# Side-chain changes in a nanobody designed against a general stress protein

The target was a general stress protein from Bacillaceae.

Target sequence: MNIQQLQSQKDFEQALETNEQFFLLKHSLTCPISSTAKQAYERFAETTRTPTYILHVQEARDLSQQIANSHDVKHESPQILQFKDHEVVWHTSHWNITPDSLERADDQS

Starting nanobody sequence, numbered sequentially: QVQLVESGGGLVQAGGSLRLSCAASGSDEPIEYTGWYRQAPGKQRELVAAINSGDDIKYADSVKGRFTLSRDNAKNTVYLQMNSLKPEDTAVYYCNVALYDSYWGQGTQVTVSS

In silico complex, binder last:
């Protein structure tokens, strides 16, 4: 599956309307730890049936802050958020973003 | 504007110790993580150790047990205590600090002679 990029609140709201469940990666374009996390996310996206989204925190700062505030999840980058029925049901960050942790979160849903 | 001040590098004999520091200033945003990376000539930059805002610490396998990362939140400073240094630890060490954007120090040379 292709990872879809969110750039605006409208994009995010459409993702919520279209999907009962999805993953979102908050990705930093300048952080080496975020590059490693993105590689793990790309491998996960090749095998999951769950929709996968990405935002770039440098390009979508307002959206990133709105998501953190609206869902009471402290902003981090890299950060994975799993949404189900418009709620964050799981999140993790930094070096804890691995193929194994993503697969485990996907299996619990 | 974010400023990083790195210090503590130098020349040391194998088995010796050095302590690197990375002080960040000039930002209202909380620091998400601070990491030390190193780059030897002809090699890719690699993670040495990092600490995030929740005090979770990651070490590279090659330095585990020899290097210790610590943080002083009041000074926005992260320290890397490097003990039992080996010639293989010779590299330029870079501090990386993440807020919303990521910032790099200019690097400090660590040279370990045999």

All structures and binding effects were predicted computationally, and none was measured.

## 1. S53Y and Y100K

The variant combining S53Y and Y100K ranked far lower than the starting design. In the original binder, Ser53 (CDR2) hydrogen-bonded to target Lys74, while Tyr100 (CDR3) lay against target Val57, Arg61 and His75 and hydrogen-bonded to Ser64. The variant could not be placed reliably on the target, and neither change could be blamed separately.

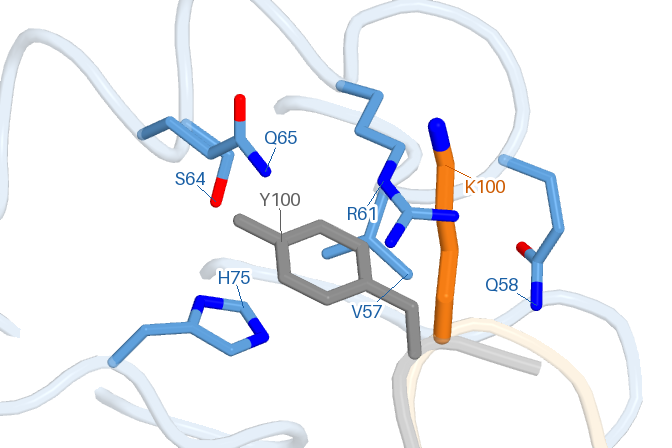
Y100K is superimposed on the earlier pose near target Val57, Arg61 and His75, with the old side chain gray, the new one orange and target residues blue. Here and below, any dashes link polar atoms that lie close in one sampled model; the discussion ignores those that don't recur across predictions.

## 2. K58Y and Y100W

Together, K58Y and Y100W were predicted to boost binding, and this variant became the incumbent. Binder Tyr58 (CDR2) rested on target Trp95, as lysine had. Binder Trp100 retained the contacts with target Val57, Arg61 and His75, traded the Ser64 hydrogen bond for packing against Ser64 and Gln65, and bonded to Gln58 through its backbone. Elsewhere, binder Tyr33 and Asn52 gained packing against target His94, and binder Leu47 met target Ile33. The larger indole may have covered its patch better, although its contribution was not isolated.

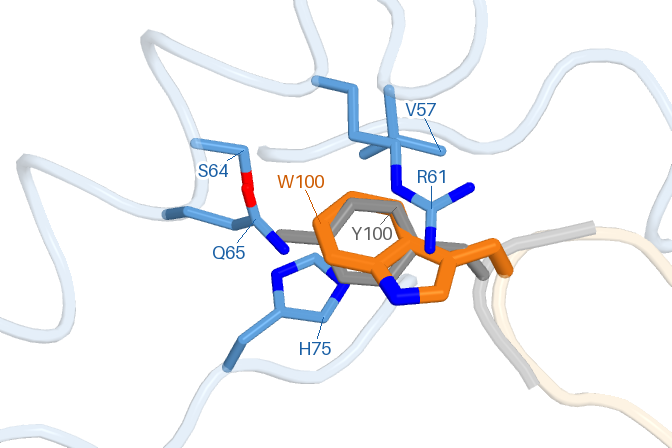
Y100W is shown with target Val57, Arg61, Ser64, Gln65 and His75.

## 3. I57E and Y58L

The CDR2 pair I57E and Y58L was predicted to be neutral and was not kept. Binder position 57 only grazed target Trp95 with either side chain. Leu58 maintained packing against that tryptophan, suggesting that a ring was unnecessary here. Binder Leu47 lost contact with target Ile33 at no evident net cost.

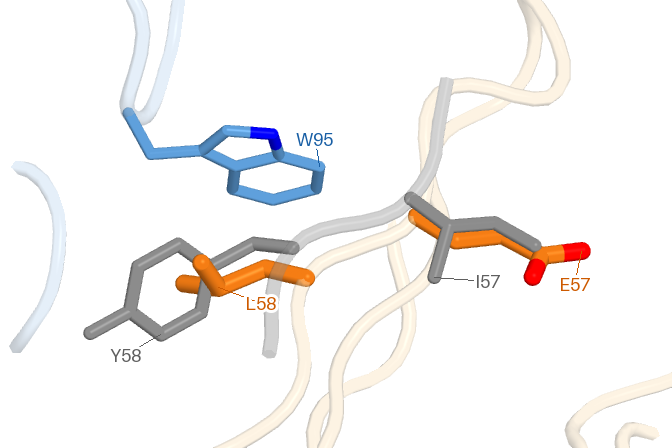
Y58L and I57E are shown beside target Trp95.

## 4. Y33R and I57L

With Y33R and I57L, the design ranked worse than the incumbent. Binder Tyr33 (CDR1) had contacted target Cys31, Ile33 and His94; arginine reached Trp95 instead of Cys31, and binder Asn52 lost its hydrogen bond to target His94. Binder position 57 remained peripheral. A charge may have been poorly suited to this largely nonpolar patch, but the two changes were not separated.

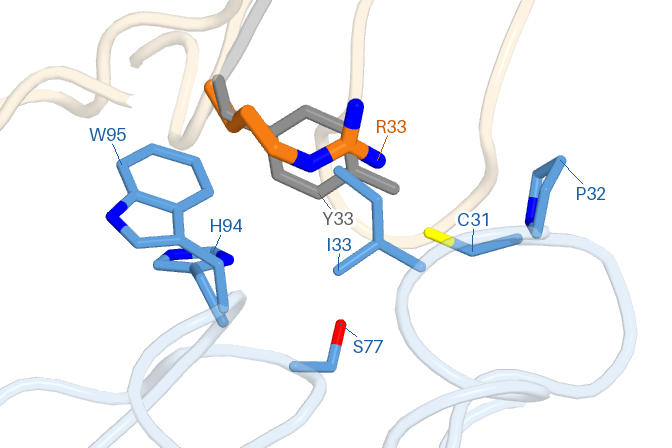
Y33R is shown with target Cys31, Ile33, His94 and Trp95.

## 5. Y33I

Y33I ranked far higher and was carried forward. The binder's new isoleucine touched target Ile33 and His94 but no longer Cys31, and binder Glu32 came close to the like-charged target Glu76. These contacts did not explain so large a gain. One possibility is that a compact, β-branched side chain fitted the space more comfortably than tyrosine.

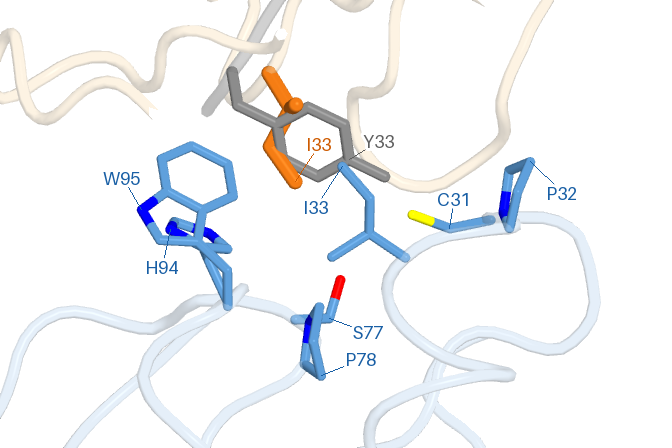
Y33I is shown among target Cys31, Ile33, His94 and Trp95.

## 6. Y58M

Y58M left the ranking essentially unchanged, so the incumbent stood. Methionine replaced tyrosine against target Trp95, and binder Ala98 gained contact with target Cys31. A flexible nonpolar chain apparently served as well as the ring.

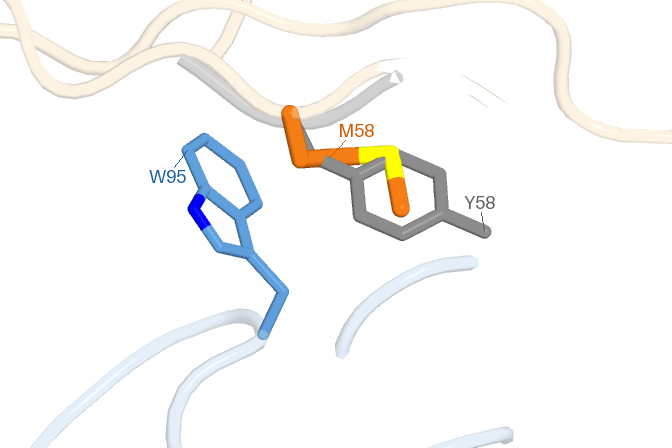
Y58M is shown next to target Trp95.

## 7. I33R

I33R was expected to reduce affinity sharply. Arginine preserved the contacts with target Ile33 and His94 and added Trp95, so reaching more of the target was no guarantee of improvement. This single change supported the inference that a long, charged side chain was unsuitable at binder position 33.

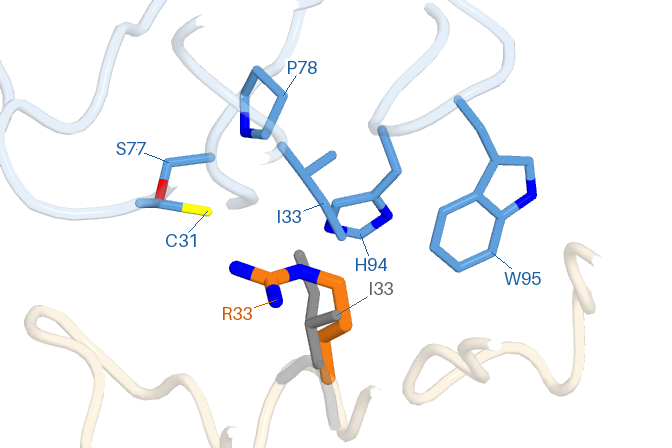
I33R is shown with target Ile33, His94 and Trp95.

## 8. D101L

The CDR3 change D101L was predicted to be deleterious. Binder Asp101 had hydrogen-bonded to target Gln58, whereas leucine, whose side chain cannot form such bonds, merely brushed target Thr30. Neighbouring binder Trp100 gained packing against target Gln58 but lost it against Ser64 and His75. The cost may have reflected this disturbance as well as the missing polar group.

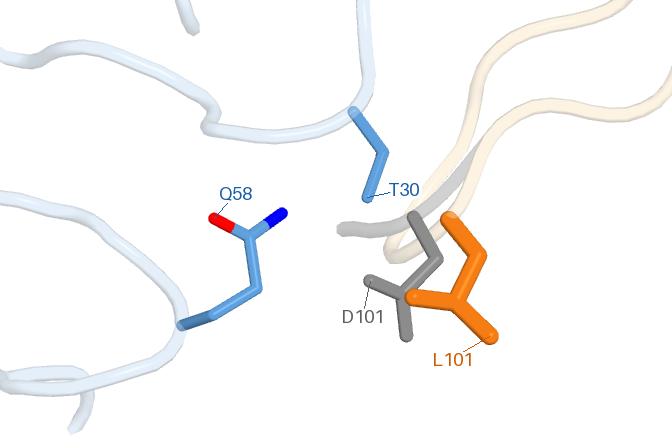
D101L is shown with target Thr30 and Gln58.

## 9. D56Y

D56Y ranked lower than the incumbent. In CDR2, Asp56 had lain against target Trp95 and hydrogen-bonded to both Trp95 and Asn96. Tyrosine made only glancing contact with Trp95, probably because it was too long to reproduce the carboxylate's geometry. A new backbone hydrogen bond from binder Trp100 to target Ser28 did not compensate.

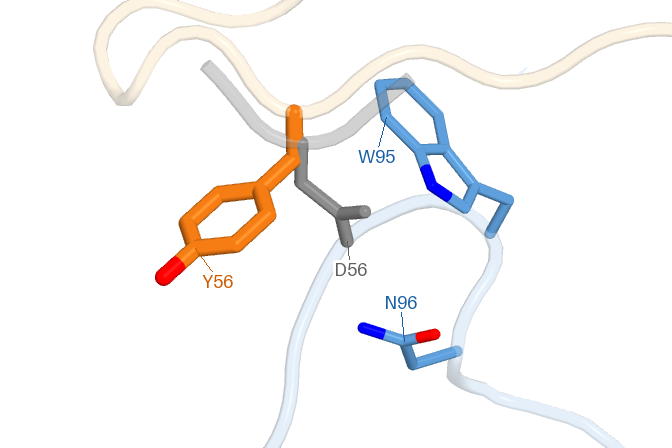
D56Y is shown beside target Trp95 and Asn96.

## 10. I33L and N96P

Combining I33L with N96P was predicted to diminish binding greatly. Binder Leu33 touched target Trp95 in addition to Ile33 and His94. In CDR3, binder Asn96 had rested against target Pro32, but proline made no persistent contact. Binder Glu32 also lost its hydrogen bond and packing with target His94, along with its close approach to the charge of Glu76. Proline may have distorted the base of the loop, or leucine may have fitted poorly; the variant could not distinguish these possibilities.

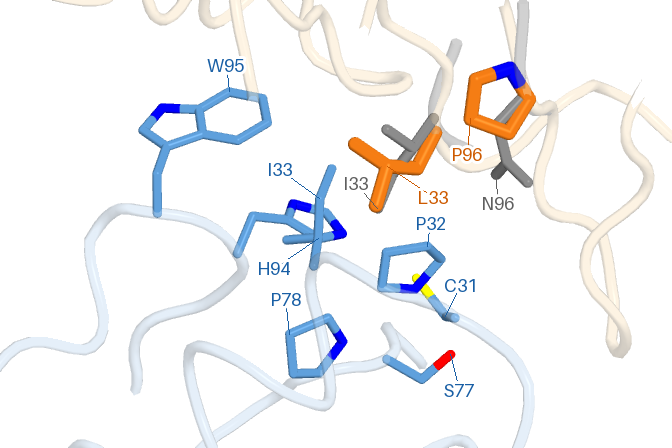
I33L and N96P are shown with target Pro32, Ile33, His94 and Trp95.

## 11. N52Y

N52Y ranked far worse. Binder Asn52 (CDR2) had hydrogen-bonded to target His94 while nestling against His94 and Trp95. No dependable binding arrangement emerged with tyrosine, plausibly because its ring was too large for this site.

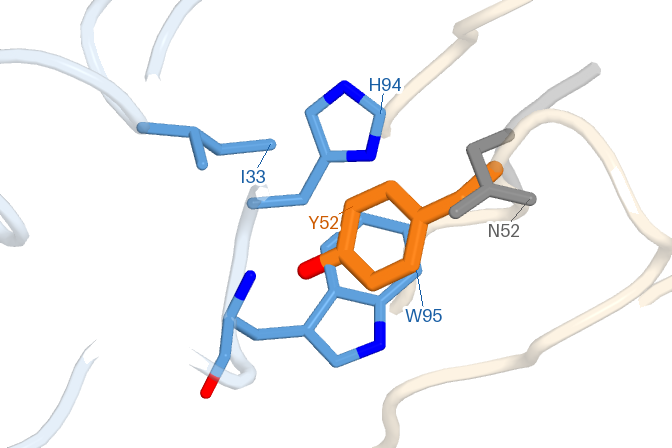
N52Y is superimposed on the earlier pose near target Ile33, His94 and Trp95.

## 12. Y58F

The predicted effect of Y58F was neutral, and tyrosine was retained. Phenylalanine still lay against target Trp95, implying that the hydroxyl contributed little.

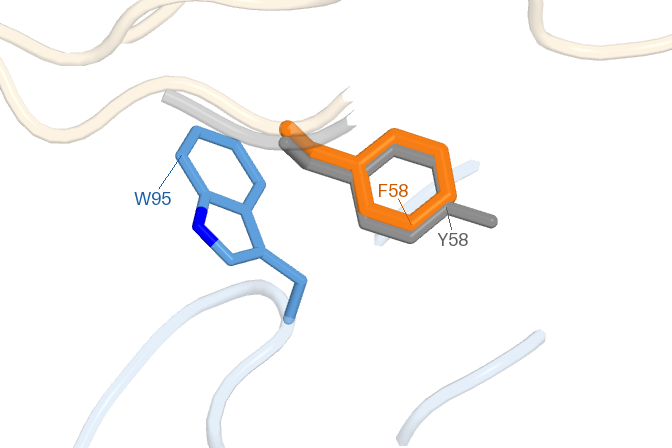
Y58F is shown against target Trp95.

## 13. W100Q

W100Q was expected to reduce affinity. Glutamine kept the backbone hydrogen bond to target Gln58 and the packing against Arg61, to which it also hydrogen-bonded. However, it gave up target Val57, Ser64 and His75, and the salt bridge between binder Glu29 and target Arg61 disappeared. A broad aromatic surface seemed more useful here than an added polar bond.

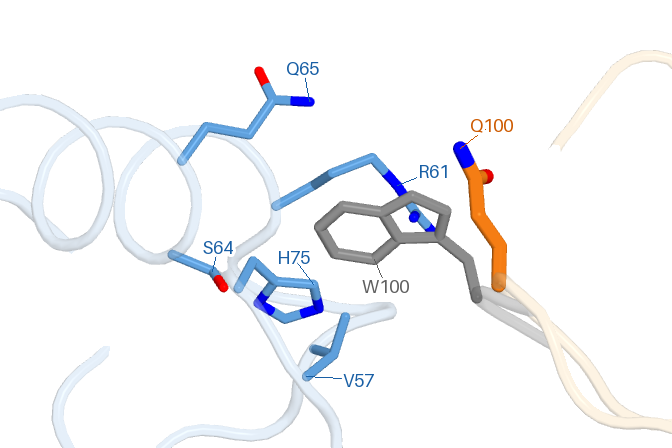
W100Q is shown with target Val57, Arg61, Ser64 and His75.

## 14. I51V and Y58W

The variant carrying I51V and Y58W ranked level with the incumbent and was not adopted. Binder position 51 (CDR2) stayed at the fringe of target Trp95, while binder Trp58 contacted that residue as tyrosine had. The larger ring offered no apparent advantage.

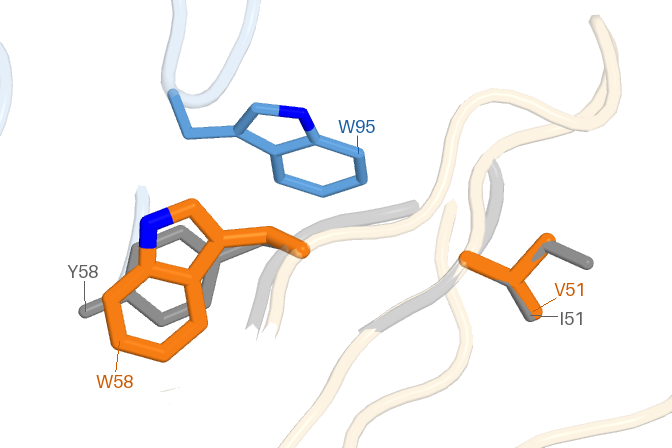
Y58W and I51V are shown near target Trp95.

## 15. A50Y

A50Y was predicted to be strongly deleterious. The methyl group of binder Ala50 (CDR2) had sat directly against target Trp95, and the tyrosine variant could not be positioned with confidence. The added bulk probably occupied space needed by the target's indole.

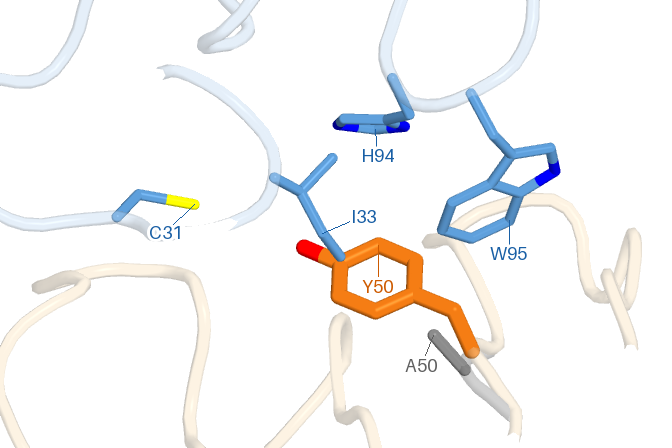
A50Y is superimposed on the earlier pose near target Ile33, His94 and Trp95.

## 16. A98E

A98E ranked higher and became the incumbent. In CDR3, alanine had scarcely reached target Cys31, whereas the longer glutamate packed against it. Binder Ser102 gained a hydrogen bond and packing with target Thr30, while binder Asp101 lost its bond to target Gln58. Glu98 formed no salt bridge with the target, so the benefit may have come from better seating of the loop.

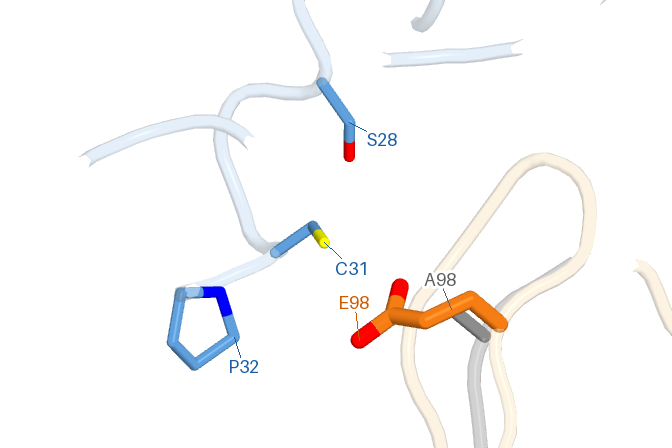
A98E is shown with target Ser28, Cys31 and Pro32.

## Final design and target preferences

The best design carried Y33I, K58Y, A98E and Y100W. It ranked far higher than the starting nanobody, and its interface was predicted with confidence.

Final sequence: QVQLVESGGGLVQAGGSLRLSCAASGSDEPIEITGWYRQAPGKQRELVAAINSGDDIYYADSVKGRFTLSRDNAKNTVYLQMNSLKPEDTAVYYCNVELWDSYWGQGTQVTVSS

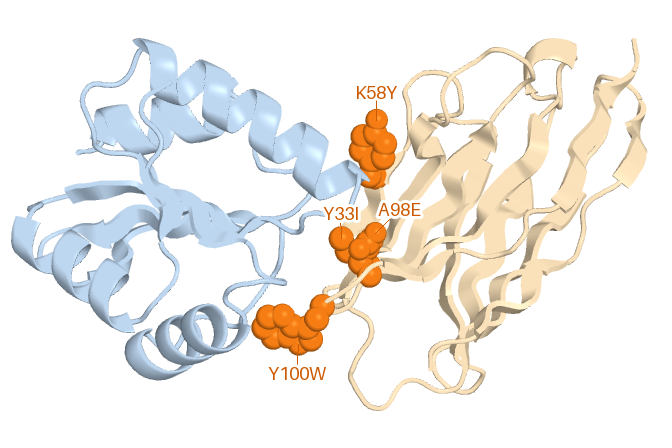
The final complex is shown with the target pale blue, the binder pale orange and side chains that differ from the start as orange spheres.

The predictions favor a large aromatic residue at binder position 100, spanning target Val57, Arg61, Ser64, Gln65 and His75. At binder position 33 they favor compact, nonpolar isoleucine against target Ile33 and His94. Around target His94, Trp95 and Asn96, the preferred binder residues are small or short and polar: Ala50, Asn52 and Asp56. Near target Thr30 and Cys31, they favor binder Glu98 for reach and Asp101 for hydrogen bonding. Binder position 58 is permissive, accepting aromatic residues, methionine or leucine against target Trp95.

Binder Glu29, Glu32, Ser53 and Ser102 supply further polar contacts, and framework Tyr37, Leu47 and Trp104 cover target Pro32 and Ile33, although none was varied alone. The predictions argue against bulky rings at binder positions 50, 52 and 56, arginine at 33, glutamine at 100 and leucine at 101, as well as the pairs S53Y with Y100K and I33L with N96P.